Biochemist: Which surface of our target, a DksA C4-type domain-containing protein from Prosthecobacter, does this 86-residue minibinder cover?

Target: MTDTDLSTKYTRVVKTSLGQWVQAMVVKEPLAITPQIHWKGVGRMLPVRALPENVEQARRAALKDRRFFRHCERCNEVRPVSLILEAGVCMDCIHKMQAVAA

Starting binder: NNSGSLAALKRRAMAHLKYTTFNLILLIAEYKKKGNARGVRRAQRAVRRFREKMIAEMRALGLMTPSDEEEDEAEYRRLLRRALSQ

Predicted complex (target, then binder):
């Protein structure tokens, strides 16, 4: 999976009359039976007429914002901080543990 | 009339508790085998916090009997002991 694929999964762009805002995924209660997905803005709102390449650059920059994203210590992929457990391992890795052990 | 729905919710909640507990214990075992003491400590905290919150939620929903808790806790302790013996 490329960085572009990851950016589309964990980020989004909200377009409003006031501008374009890159948002990062924040999962509330990630270990609950039904986790709640929220979206929080990252950085400054871009102009309404921001070029697509500038928006994409802002999206890639958001993936580097340590307030919202970190690398999983096991798979080394960028993940929302909210999907990385205190153990430093992301939910995807946890999900795969039994498949590896089998 | 809601008994089927409640039973389905209980099955899903119990599966989630057991599945996630087991996977976190496998992570503990992996860190233990690698000699990563910090990893072991952090993963132990993670499983403890998950279980405390999940069990509290299941109690609040009426999904956890004392017998369920006793059986689950015994299995958890057995698996954890094995992982820490790595």
């Amino acid at each position: 999976m490329t960085d572009t694929d990851l950016s589309t999964k964990y980020t989004r762009v909200v377009k409003t009359s006031l501008g374009q805002w890159v948002q990062a995924m924040v999962v509330k209660e990630p270990l609950a039976i039904t986790p709640q997905i929220h979206w929080k803005g990252v950085g400054r709102m871009l102009p309404v007429r921001a070029l697509p390449e500038n928006v994409e650059q802002a999206r890639r920059a958001a993936l580097k914002d340590r307030r919202f994203f970190r690398h999983c210590e096991r798979c080394n992929e960028v993940r929302p901080v909210s999907l990385i457990l205190e153990a430093g391992v992301c939910m995807d890795c946890i999900h795969k543990m039994q498949a590896v052990a089998a | 009339n809601n008994s089927g729905s409640l039973a389905a919710l209980k099955r899903r909640a119990m599966a989630h508790l057991k599945y996630t507990t087991f996977n976190l214990i496998l992570l503990i075992a992996e860190y233990k085998k690698k000699g990563n003491a910090r990893g072991v400590r952090r993963a132990q905290r993670a499983v403890r916090r998950f279980r405390e919150k999940m069990i509290a939620e299941m109690r609040a929903l009426g999904l956890m009997t004392p017998s369920d808790e006793e059986e689950d806790e015994a299995e958890y302790r057995r698996l954890l002991r094995r992982a820490l013996s790595q």

Structural biologist: The binder's first two helices cover the target's loop from E29 to I33, the charged pair E73 and R74, a loop around E86, and the helix carrying I94 and Q98. All structures and outcomes here come from computation rather than measurement.

Biochemist: Call the best design so far the parent. The first mutant combines binder mutations A13L and Q44R. What happens?

Structural biologist: A13, in helix 1, only grazes target I33, and Q44, in helix 2, has no lasting target contact. The pair is expected to help, and this becomes the parent. L13 rests against I33 while R44 stays unengaged, which suggests a hydrophobic gain, though this mutant cannot separate the two.

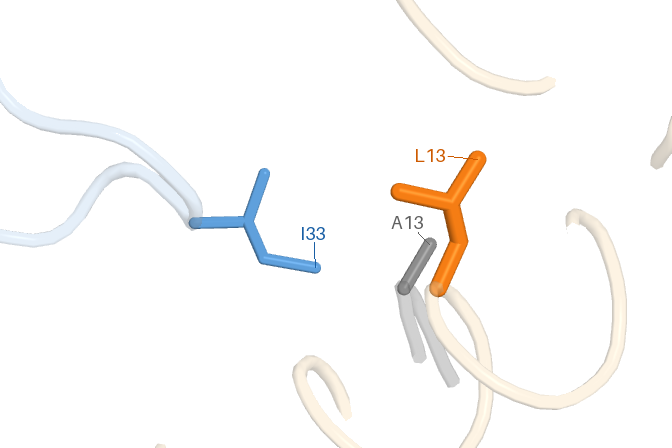
A13L beside target I33, with the old side chain gray, the new one orange and target residues blue. Throughout, dashed lines are the polar contacts of just the one model drawn; only those that persist from model to model count as bonds in the text.

Biochemist: Binder F22 lies against target Q98. What about F22K?

Structural biologist: That is expected to help, so K22 is carried forward. Lysine also lies against Q98, leaving the gain unexplained by contacts. Perhaps a charged tip suits this spot better than an aromatic ring.

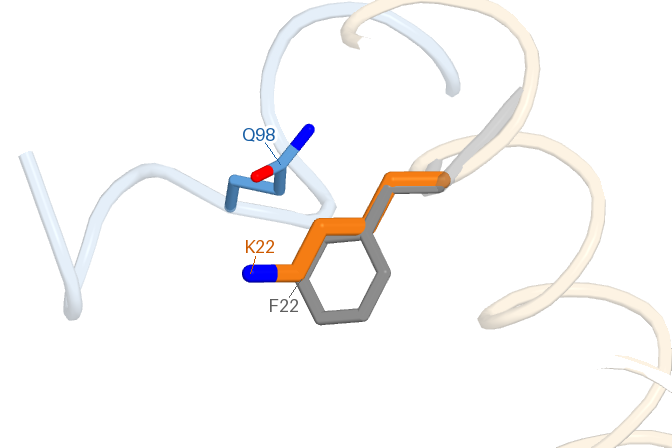
F22K beside target Q98.

Biochemist: Binder Y19 hydrogen-bonds to the backbone of target H95, leans on Q98, and has a backbone hydrogen bond to Q98 too. How does Y19T fare?

Structural biologist: No real change is expected, and the parent stays. Threonine retains only the backbone bond to Q98, so the tyrosine's other contacts seem dispensable.

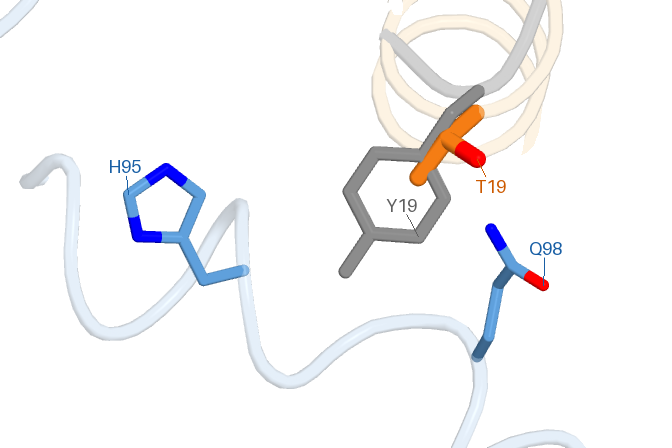
Y19T with target H95 and Q98.

Biochemist: And Y19F, which removes only the hydroxyl?

Structural biologist: It is expected to be neutral, so Y19 remains. Phenylalanine keeps both Q98 contacts and loses the H95 bond, which apparently contributes little.

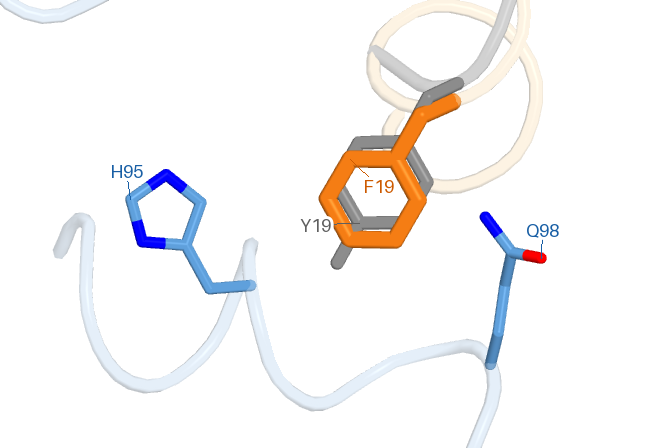
Y19F with target H95 and Q98.

Biochemist: What about N23V together with K53E?

Structural biologist: Binder N23 nestles among target I94, M97 and Q98, hydrogen-bonding to Q98 and the I94 backbone. K53, in helix 2, forms a salt bridge with target E29. This mutant is expected to hurt and is dropped. Valine keeps the packing without the hydrogen bonds, and E53 puts a negative charge beside E29. Either could be responsible.

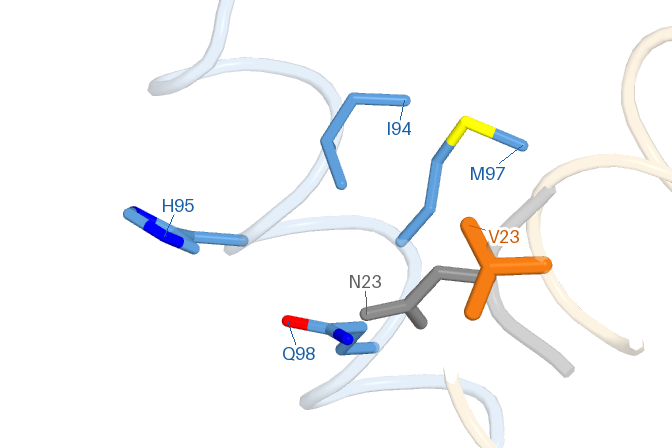
N23V among target I94, H95, M97 and Q98.

Biochemist: Binder H16 hydrogen-bonds to the backbone of target L31 and I33 and touches A32 and I33. What does H16I do?

Structural biologist: It is expected to hurt badly, so H16 stays. Isoleucine makes no persistent target contact. Its side chain cannot hydrogen-bond, and its branched shape probably fits this loop poorly.

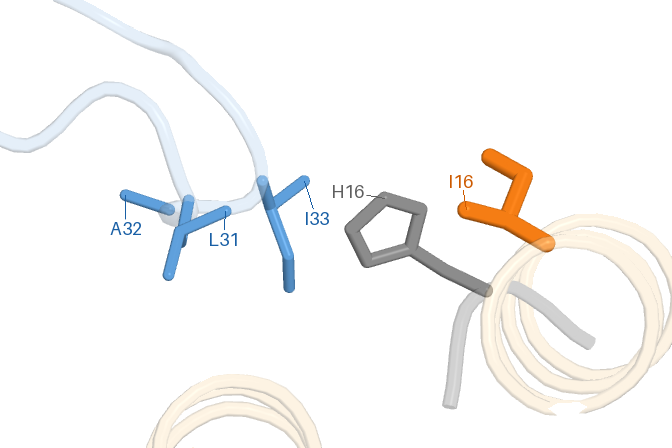
H16I beside target L31, A32 and I33.

Biochemist: Binder Y31 hydrogen-bonds to the backbone of target A87. And Y31K?

Structural biologist: That is expected neither to help nor to hurt, and is not kept. Lysine preserves the bond and adds a salt bridge to target E73. Surface ion pairs often yield little because water competes for both charges, which may apply here.

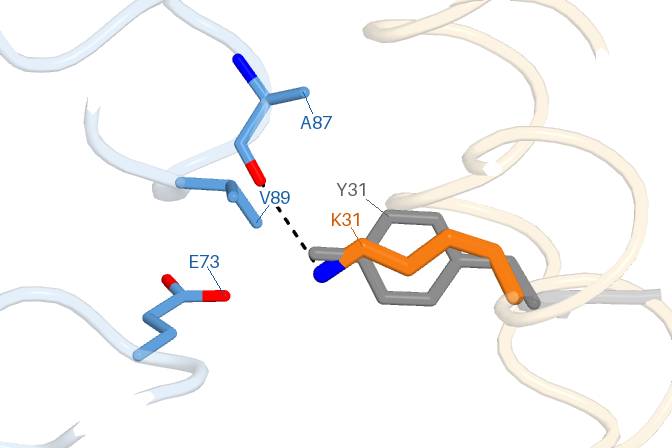
Y31K with target E73, A87 and V89.

Biochemist: The parent's L13 sits against target I33. What if L13A restores the alanine?

Structural biologist: The reversal is expected to hurt, so leucine stays. Alanine hardly reaches I33, although binder M54 regains contact there. Since R44 is unchanged, this isolates a benefit of L13, probably from covering a hydrophobic side chain.

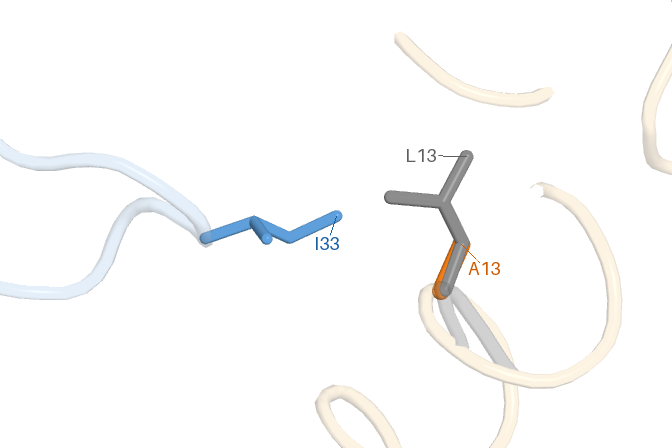
L13A beside target I33.

Biochemist: Next, H16W with K22L, where the parent holds the target's L31 to I33 stretch and touches Q98, respectively?

Structural biologist: Together they are expected to hurt, and neither is kept. Tryptophan adds packing against L31 and H95 and retains the L31 backbone bond, but loses the one to I33. L22 still touches Q98. The bulkier ring or the lost charge could be the cost; extra contacts do not guarantee a gain.

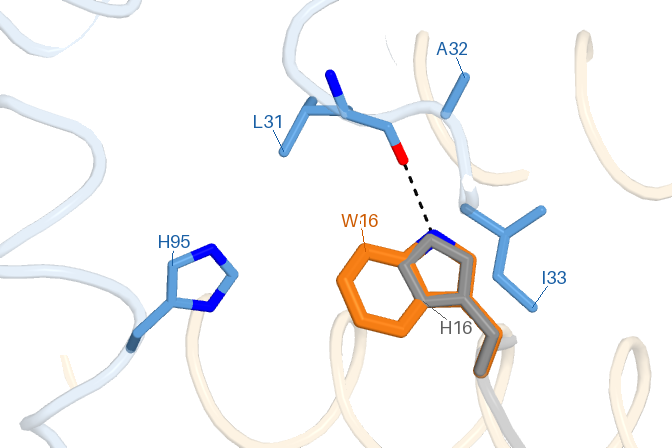
H16W with target L31, A32, I33 and H95.

Biochemist: And K22L with N23Q? Both old residues touch target Q98, and N23 also bonds to the I94 backbone.

Structural biologist: The parent stands, as this pair is expected to hurt. Q23 keeps the I94 bond, but both positions lose Q98, and binder Y19 loses its hydrogen bonds. The longer amide may shift the fit between helices, though K22L could equally contribute.

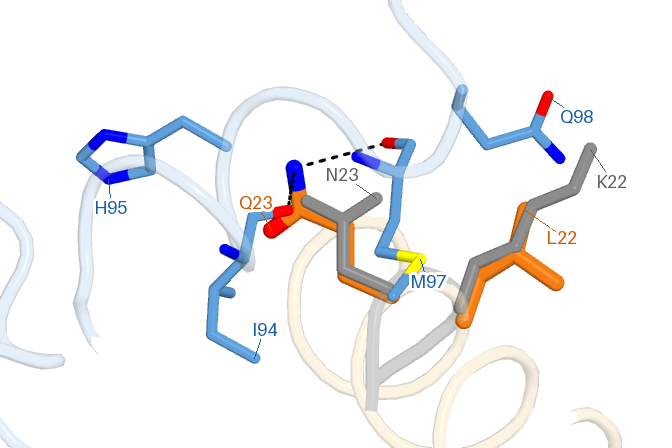
N23Q and K22L with target I94, H95, M97 and Q98.

Biochemist: What about N23S with R42H?

Structural biologist: N23 grips the target helix as before, while binder R42 touches target E86 and A87 and bonds to the E86 backbone. Little difference is expected, and the parent is unchanged. Serine bonds to the backbone of I94 and Q98; histidine keeps the packing without the bond. A small polar residue may suffice at 23, unless the two mutations offset each other.

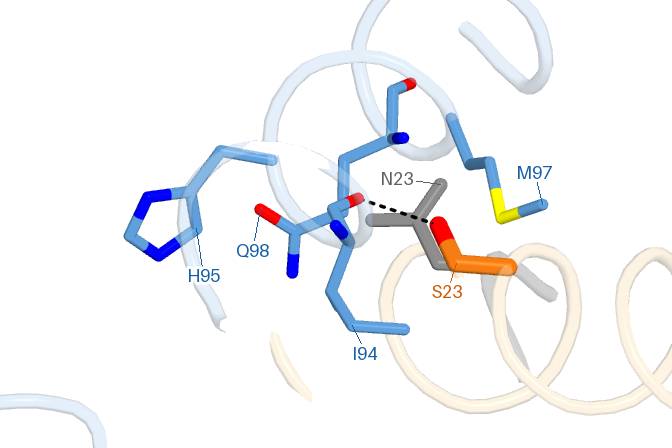
N23S among target I94, H95, M97 and Q98.

Biochemist: Binder R45, in helix 2, lies along target E86 and forms a salt bridge with it. How about R45W?

Structural biologist: The expected effect is negligible, so R45 remains. Tryptophan hydrogen-bonds to E86 instead. This salt bridge seems replaceable, perhaps because binder R49 also pairs with E86.

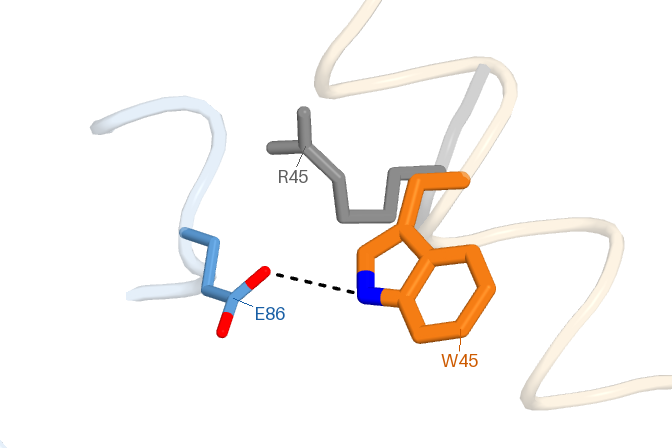
R45W beside target E86.

Biochemist: Binder T20, in helix 1, just brushes target L31. What does T20Y do?

Structural biologist: It is expected to help and joins the parent. Tyrosine reaches target L31, M91, I94 and H95, while neighboring Y19 lets go of Q98 and bonds to the H95 side chain instead of its backbone. The large ring probably fills space between the target's loop and helix that threonine leaves open.

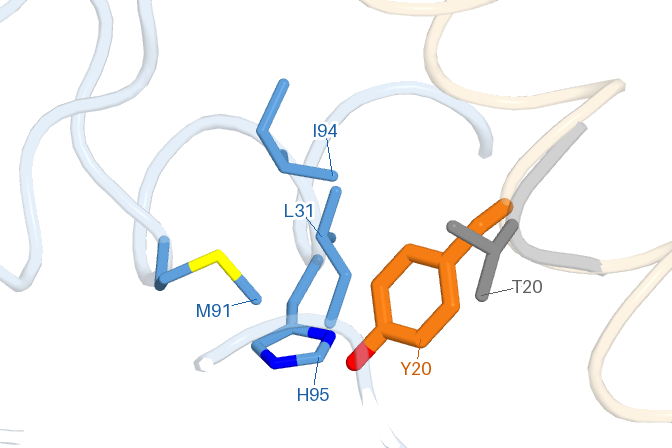
T20Y among target L31, M91, I94 and H95.

Biochemist: Binder E30 forms a salt bridge with target R74 and touches M97. And E30R?

Structural biologist: This mutation is expected to hurt a great deal and is discarded. Arginine touches R74 and loses M97. Turning an attraction into repulsion between positive charges is the likely cause.

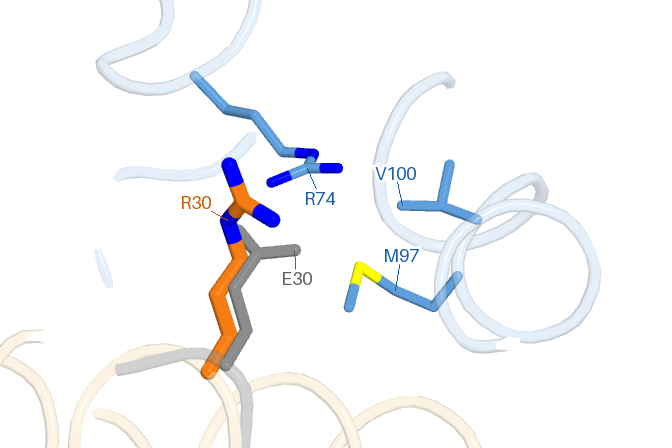
E30R with target R74, M97 and V100.

Biochemist: What about H16Y with N23Q?

Structural biologist: In this parent, H16 bonds to the backbone of target L31 and touches I33, while N23 bonds to Q98 and the I94 backbone. The combination is expected to hurt, so both stay. Y16 bonds to the backbone of L31 and A32, and Q23 to that of I94 and M97, but binder positions 22 and 23 again lose Q98. That echo casts suspicion on glutamine, although neither mutation is isolated.

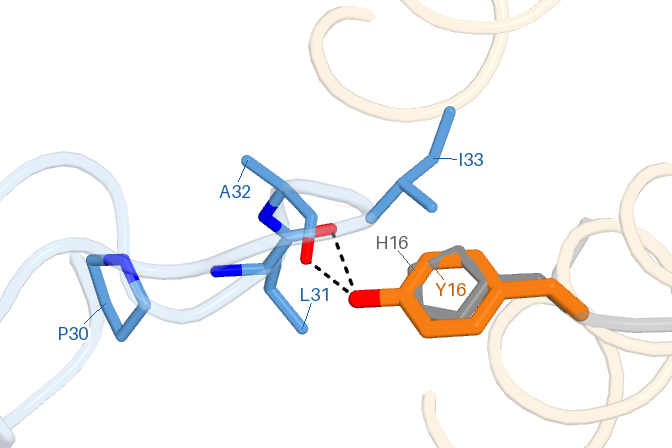
H16Y with target P30, L31, A32 and I33.

Biochemist: Binder S67, in helix 3, has no stable contact with the target. Does S67D matter?

Structural biologist: It is expected to leave things much the same and is not adopted. Aspartate finds no partner on the target either, which probably explains it.

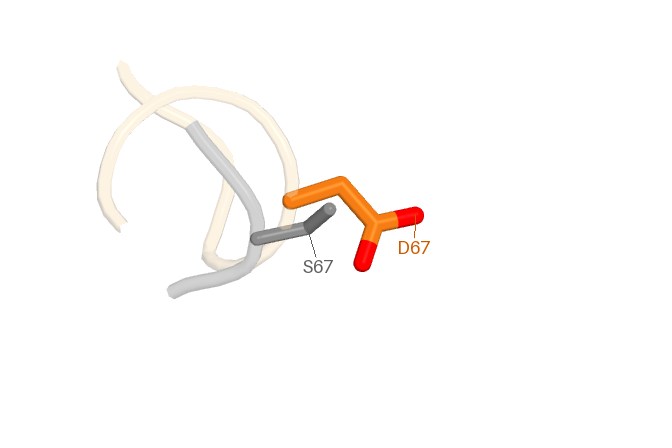
S67D, with no target residue close enough to be drawn.

Biochemist: Binder A43, in helix 2, skims target A87. And A43S?

Structural biologist: No appreciable effect is expected, so alanine stays. Serine's contact with A87 is just as marginal, and its hydroxyl apparently adds nothing.

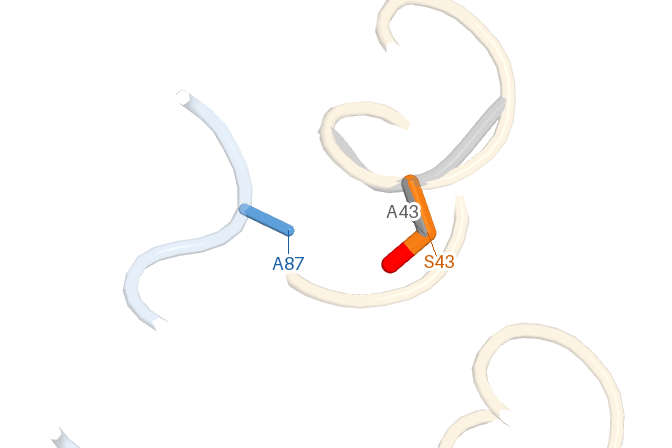
A43S beside target A87.

Biochemist: Which design comes out best overall?

Structural biologist: The one carrying A13L, T20Y, F22K and Q44R. Together these are expected to help greatly relative to the start, and the interface is predicted with confidence.

Final binder: NNSGSLAALKRRLMAHLKYYTKNLILLIAEYKKKGNARGVRRARRAVRRFREKMIAEMRALGLMTPSDEEEDEAEYRRLLRRALSQ

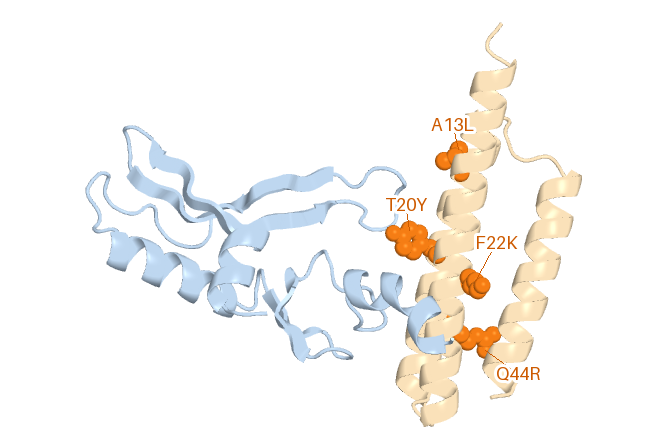
The final complex, with the target pale blue, the binder pale orange and side chains that differ from the start as orange spheres.

Biochemist: So what does this target want from a binder?

Structural biologist: The predictions favor an interface carried mainly by helix 1: leucine at 13 over target I33, a large ring such as tyrosine at 20 between L31 and the target helix, histidine at 16 bonding to the loop backbone, and an acid at 30 facing R74. They prefer lysine to phenylalanine at 22. A small hydrogen-bonding residue at 23 and a positive charge at 53, opposite target E29, also look favorable, though that evidence comes from paired mutations.

Binder positions 19, 31, 43, 45 and 67 tolerate the substitutions tried. For predicted binding, avoid alanine at 13, isoleucine at 16 and a positive charge facing R74, and be wary of larger rings at 16, leucine at 22, and valine or glutamine at 23.